The starting design is a 63-residue minibinder with two main helices, and the modelling finds no settled way for it to sit on its target, a PA2817 family protein from Teredinibacter. Every structure and binding effect described here is computed, and none has been measured in a lab.

Target sequence (possibly one domain of the protein): MSDVLGAEYRDFHQQLVIELQAKIKTLPPFNSTETGIIDPDNALFVTRLNALASDLNAQEDGVPLGQWLVSNVIMRYPHITPEIPRDLFWFFGGDCMHFLGEEEIEKFQQLEEAFHDNTATSDNPHTYASLRTALFGVRKLFKAP

Starting design: SKELIKLLQERRFYLFFISYLPSLIKSGNLSDEEVKIFEEMIKFLKEKPKELFKKIKEILKKL

Predicted starting complex, target first:
Amino acid sequence: MSDVLGAEYRDFHQQLVIELQAKIKTLPPFNSTETGIIDPDNALFVTRLNALASDLNAQEDGVPLGQWLVSNVIMRYPHITPEIPRDLFWFFGGDCMHFLGEEEIEKFQQLEEAFHDNTATSDNPHTYASLRTALFGVRKLFKAP
Amino acid sequence: SKELIKLLQERRFYLFFISYLPSLIKSGNLSDEEVKIFEEMIKFLKEKPKELFKKIKEILKKL
């Protein structure tokens, strides 16, 4: 348990990137090899998405690559924007944090602090995923009434 | 912006570092005085993530 302190946090976000990669590949223009391969901007995007999904930790948290990918989704593939987990806007940070509400920002900050405090002080620390569920378990409050 | 990235990364570094120090204190053959110094350092360090988060929120409000 204690040996996955930093790795668990990174693995959680790595899994989110892998799941996002899989979802993106089901959506235009990436759901067709003919269309995606012809456009060099689409090809570059897929290449970098695959690189990030294979090893989020290869560089310093993969943050610059993740920021580029999120920006490109927003600007070039806005139909994909809703598929991006909110956690990744927070994790990559920078300009994409503008898409998070104030309450979300406070909760992500609380989650990170609780996770690090919990792993520092507990014999049986809660996982990052379980703490996230506790803090965001009322996700209905973020949806339209 | 590069400032938001730096602040967020710095905050995460402090959180990670703070989570590591108690285990180092327990595993080390530290004198009573060394333990006291580390405990005061942890107390000081715990304020840094809070300060950095306030700066992050200030930047986001201006944008």
């Amino acid at each position: 348990m204690s040996d996955v302190l930093g790795a668990e946090y990174r693995d959680f976000h790595q899994q989110l990137v892998i799941e996002l990669q899989a979802k993106i590949k089901t959506l235009p223009p990436f759901n067709s090899t003919e269309t995606g391969i012809i456009d060099p901007d689409n090809a570059l995007f897929v290449t970098r998405l695959n690189a990030l999904a294979s090893d989020l930790n290869a560089q310093e948290d993969g943050v610059p690559l993740g920021q580029w990918l999120v920006s490109n989704v927003i600007m070039r593939y806005p139909h994909i924007t809703p598929e991006i987990p909110r956690d990744l806007f927070w994790f990559f940070g920078g300009d994409c944090m503008h898409f998070l509400g104030e309450e979300e920002i406070e909760k992500f900050q609380q989650l990170e602090e609780a996770f690090h405090d919990n792993t520092a002080t507990s014999d049986n620390p809660h996982t990052y995923a379980s703490l996230r569920t506790a803090l965001f378990g009322v996700r209905k409050l973020f949806k339209a009434p | 912006s590069k400032e938001l990235i730096k602040l967020l990364q710095e905050r995460r570094f402090y959180l990670f570092f703070i989570s590591y120090l108690p285990s180092l204190i327990k595993s080390g053959n530290l004198s009573d005085e060394e333990v006291k110094i580390f405990e005061e350092m942890i107390k000081f360090l715990k304020e840094k993530p809070k300060e950095l988060f306030k700066k992050i929120k200030e930047i986001l409000k201006k944008l």

Each step alters the working design, the best one so far, and is judged against it. Changed positions always belong to the binder.

Step 1 changes R to K at position 11, in the first helix. With the binder unplaced, R11 has no dependable contacts. Under this change, predicted binding is worse. The variant doesn't settle either, so contacts can't explain the drop, and R11 stays.

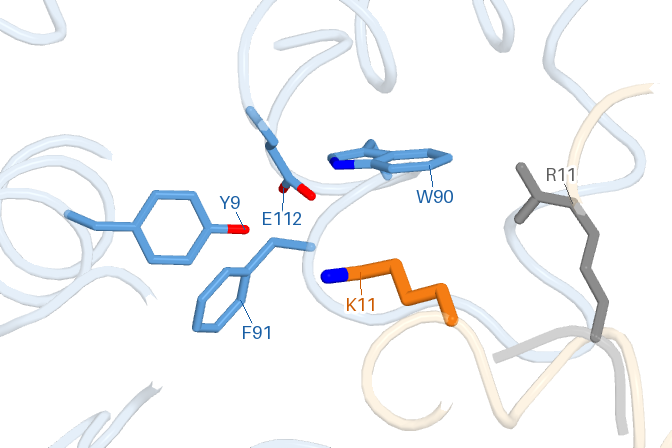
R to K at position 11 near the target's Y9, W90, F91 and E112, with the old binder laid onto the new pose, the old side chain gray, the new one orange and target residues blue. In every panel, a dashed line is a polar contact in that particular model; the description keeps to bonds found in a majority of the models.

Step 2 changes P to N at position 22, another first-helix residue with no known partner. Seemingly, the predicted affinity is about the same. Removing a proline often helps a helix, but this binder still lacks a clear placement, and the change is dropped.

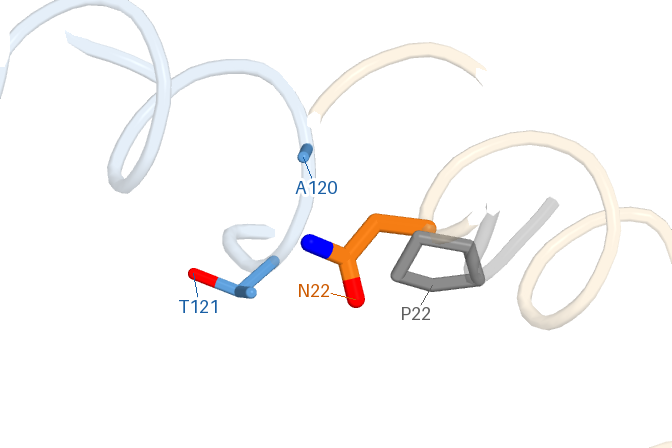
P to N at position 22, with the target's A120 and T121.

Step 3 changes L to Q at position 8, also in the first helix and without established contacts. Against the working design, it likely wins on binding. The binder now takes a definite position, with Q8 resting against the target's W90 and hydrogen bonding to its backbone. Leucine's side chain cannot make that bond, which may be what fixes the helix in place. Q8 is carried forward.

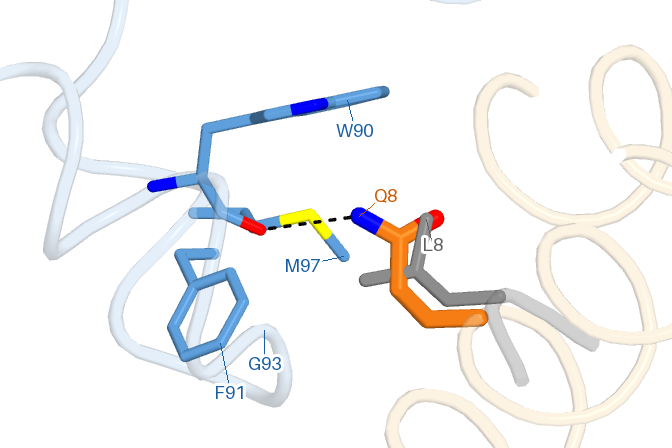
L to Q at position 8, with the target's W90, F91, G93 and M97.

Step 4 changes R to F at position 12 and F to D at position 53. R12 hydrogen bonds to the target's Y9 and the backbone of W90 and F91, and forms a salt bridge with E112. F53, in the second helix, lies against the target's W90, I105, E106 and Q109. Under this pair, computed binding is worse, and the placement becomes uncertain. One change removes a polar anchor and the other puts an acid near E106, so either could be responsible. Neither is kept.

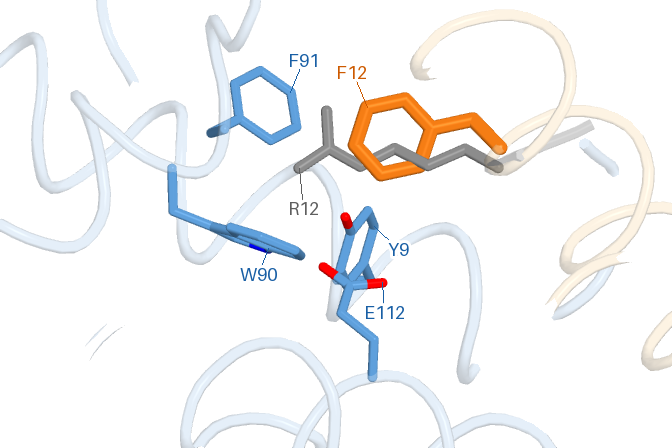
R to F at position 12, with the target's Y9, W90, F91 and E112.

Step 5 changes L to A at position 15, where the leucine only grazes the target's E112, E113 and H116. The variant's predicted affinity is lower, and it has no reliable pose. Even light cover from a larger side chain may help seat the first helix, so L15 stays.

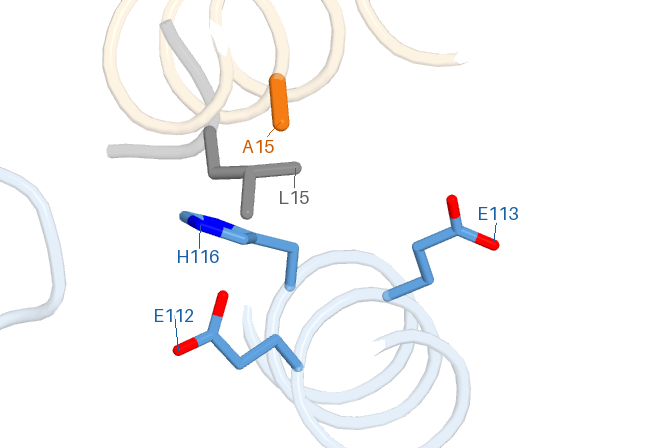
L to A at position 15, with the target's E112, E113 and H116.

Step 6 changes R to I at position 11. The arginine now leans on the target's W90 and forms a salt bridge with E112. Against the working design, isoleucine likely loses on binding. The binder's position is no longer clear, plausibly because a short, uncharged side chain has nothing to offer E112. The change is discarded.

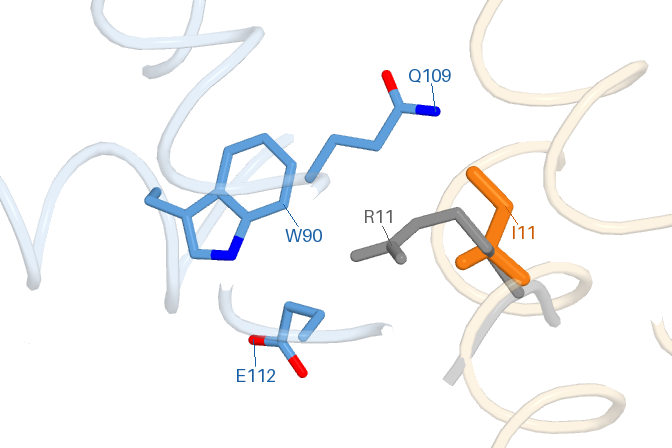
R to I at position 11, with the target's W90, Q109 and E112.

Step 7 changes I to N at position 56, a second-helix residue that brushes the target's M97. Under this change, modelled binding is worse, with no settled placement. So faint a contact hardly explains that, though isoleucine may also help hold the binder's helices together. I56 stays.

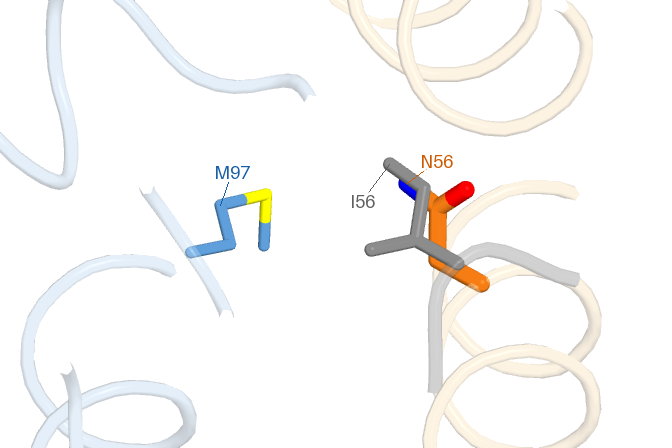
I to N at position 56, with the target's M97.

Step 8 changes R to P at position 12, where the arginine bonds with the target's Y9, W90, F91 and E112. The predicted affinity is far lower, and the variant has no dependable pose. Proline can make none of those side-chain bonds and probably distorts the helix too. R12 stays.

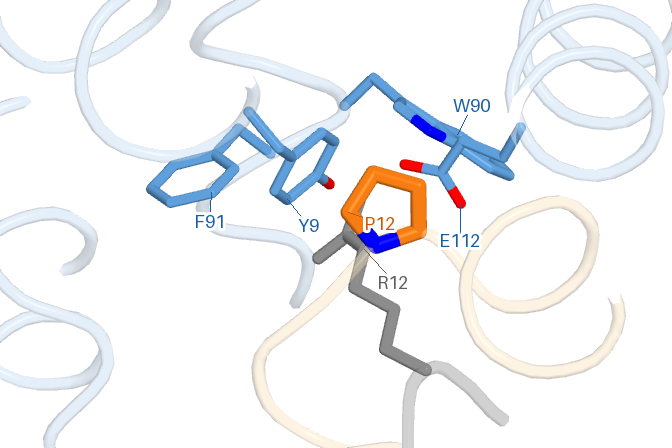
R to P at position 12, with the variant laid onto the earlier design's pose near the target's Y9, W90, F91 and E112.

Step 9 changes S to Y at position 1, at the binder's tip, which lightly meets the target's G94 and D95. Against the working design, tyrosine likely loses on binding. The placement turns uncertain, perhaps because the ring is too bulky for this spot, and S1 remains.

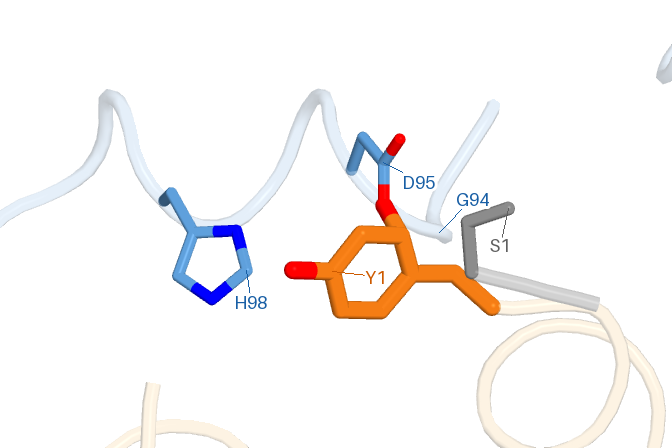
S to Y at position 1, with the target's G94, D95 and H98.

Step 10 changes P to N at position 22 and L to H at position 60. P22 skims the target's A120, while L60, in the second helix, rests on M97 and H98. Under this pair, predicted binding is better.

N22 sits more firmly against A120. H60 hydrogen bonds to the backbone of the target's M97 and L100 and fits against M97, G101 and I105. The binder's L63 also reaches M97, while F53 leaves W90. Histidine's ability to both fill space and bond to backbone is an appealing explanation, but N22 was tried alone only on an unplaced binder, so the credit can't be divided. Both are carried forward.

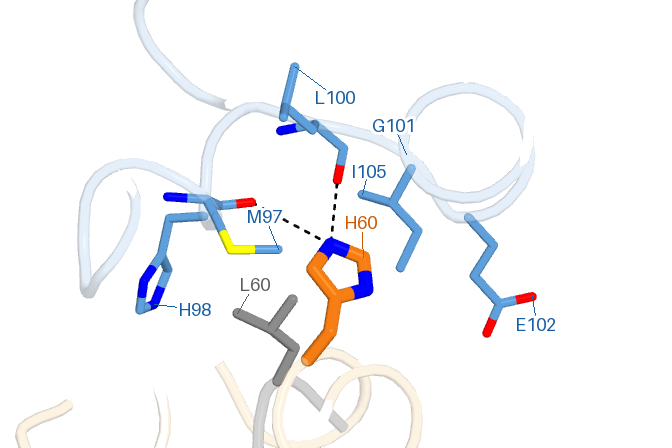
L to H at position 60, with the target's M97, H98, L100, G101, E102 and I105.

Step 11 changes R to K at position 11, where the arginine still meets the target's W90 and E112. Seemingly, the predicted affinity is higher, and K11 joins the working design.

Lysine keeps the E112 salt bridge and trades W90 for Q109, which it lies against and hydrogen bonds to. The binder's Q8 renews its bond to the W90 backbone and F16 settles on the target's G6 and Y9, although K26 loses a salt bridge with D123. The same change fared worse in step 1, so lysine's advantage probably depends on the other changes having seated the binder.

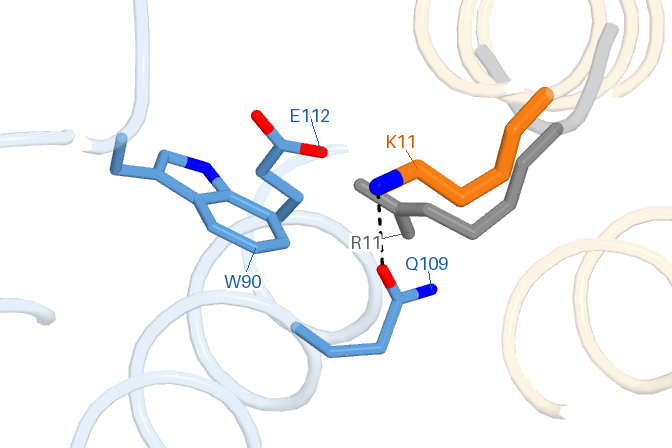
R to K at position 11, with the target's W90, Q109 and E112.

Step 12 changes S to G at position 19, in the first helix. The serine touches the target's L5 and H116, hydrogen bonding to both the side chain and backbone of H116. Against the working design, glycine likely wins on binding, and it is kept. G19 only grazes those residues, and N22 loses its contact with A120. The contacts don't explain the gain, though removing the side chain may relieve crowding.

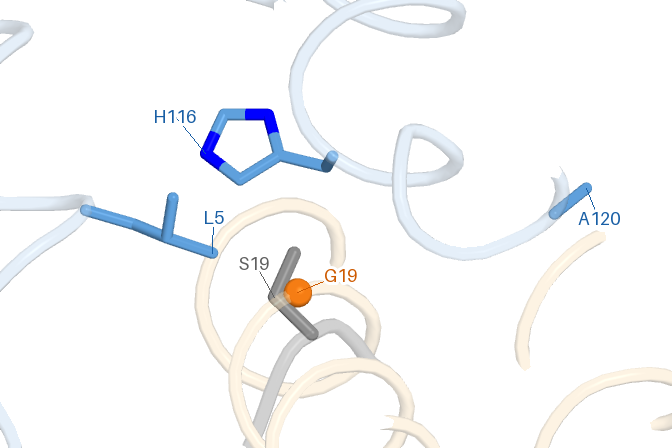
S to G at position 19, with the target's L5, H116 and A120.

Step 13 changes F to A at position 13 and K to A at position 26. F13 has no lasting contact with the target, and K26 lies against T119. Under this pair, computed binding is essentially unaffected. A13 has no steady partner either, A26 brushes A120, and the binder's S1 bonds to D95 through its side chain instead of its backbone. Neither original side chain seems essential, but with no gain, both stay.

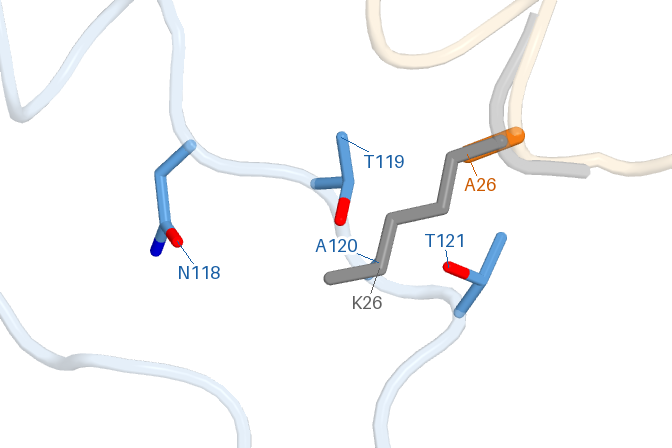
K to A at position 26, with the target's N118, T119, A120 and T121.

Step 14 changes K to E at position 48, a second-helix residue with no regular partner on the target. The variant's predicted affinity is far lower, and its placement is unresolved. No lost contact accounts for this. The charge reversal may be unwelcome near an acidic target surface, or may unsettle the binder itself. K48 stays.

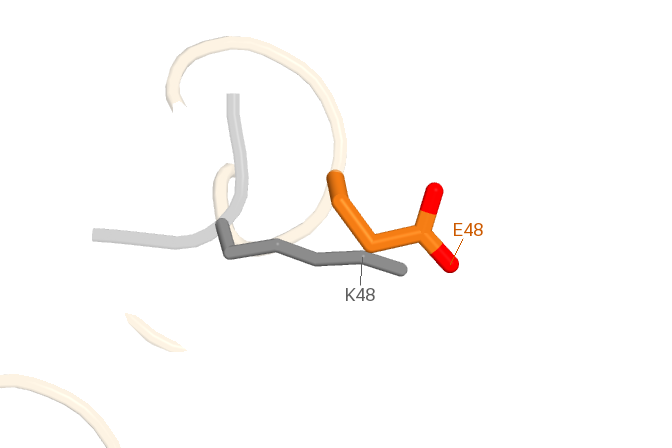
K to E at position 48, with the variant laid onto the earlier design's pose and no target residue close enough to draw.

Step 15 changes S to Q at position 23 and K to R at position 50, which lightly touch the target's T119 and E113, respectively. Against the working design, the pair likely ties on binding. Q23 reaches the target's L5, and R50 stays in faint contact with E113. Both positions appear peripheral, and neither change is kept.

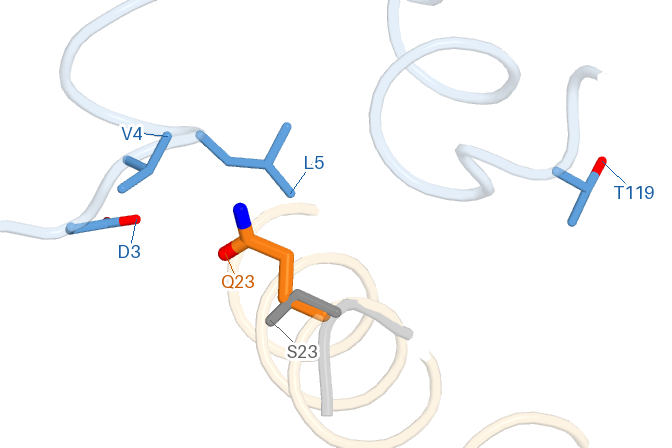
S to Q at position 23, with the target's D3, V4, L5 and T119.

Step 16 changes P to V at position 49, where the second helix skims the target's Q109. Under this change, predicted binding is about the same. V49 grazes Q109 and E113, while the binder's K11 loses its salt bridge with E112. That bridge may be dispensable here, or its loss may be offset. P49 stays.

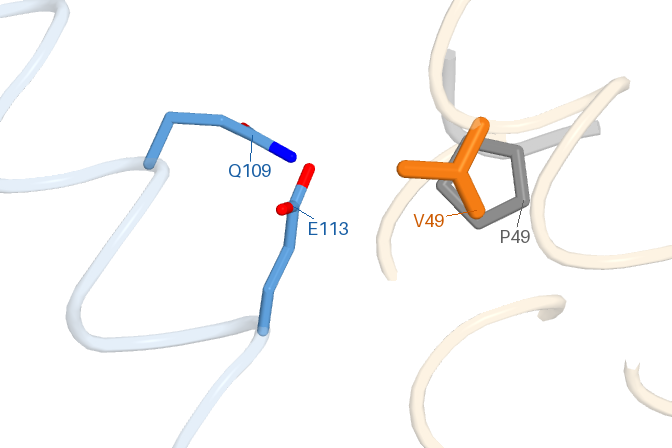
P to V at position 49, with the target's Q109 and E113.

The best design overall is the one from step 12, carrying Q8, K11, G19, N22 and H60. It has a confidently modelled interface and is predicted to bind far better than the start.

Final design: SKELIKLQQEKRFYLFFIGYLNSLIKSGNLSDEEVKIFEEMIKFLKEKPKELFKKIKEIHKKL

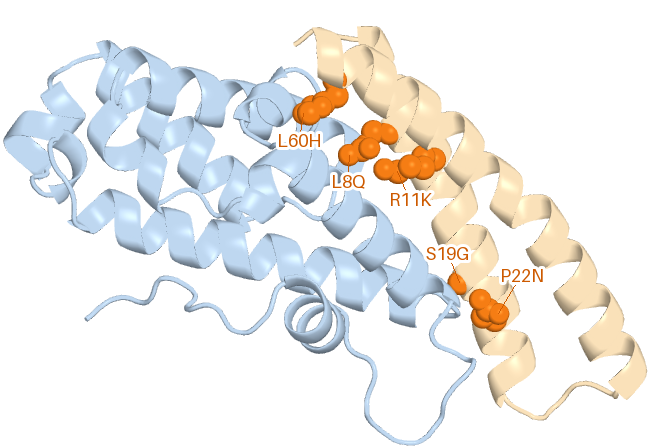
The whole final complex, with the target pale blue, the binder pale orange and side chains that differ from the start as orange spheres.

For this target, the predictions favor a first helix with polar side chains that reach exposed backbone: glutamine at 8 for the target's W90, and arginine at 12 for W90 and F91 as well as Y9 and E112. Once the binder is seated, lysine at 11 suits Q109 and E112. Hydrophobic residues surround these, with the binder's L4 and I5 near the target's G94, and L15 and F16 against H116. Position 19 does better with glycine than serine, and N22 bonds to the H116 backbone in the final model.

On the second helix, the models place F53 against the target's I105, E106 and Q109, and H60, favored together with N22, at the backbone of M97 and L100. The binder's K46 and K57 pair with the target's D117 and E106, though neither was tested.

The predictions argue most strongly against proline at 12 and glutamate at 48. They also disfavor tyrosine at 1, isoleucine at 11, alanine at 15, asparagine at 56, and phenylalanine at 12 combined with aspartate at 53. The changes tried at 13, 23, 26, 49 and 50 make little predicted difference.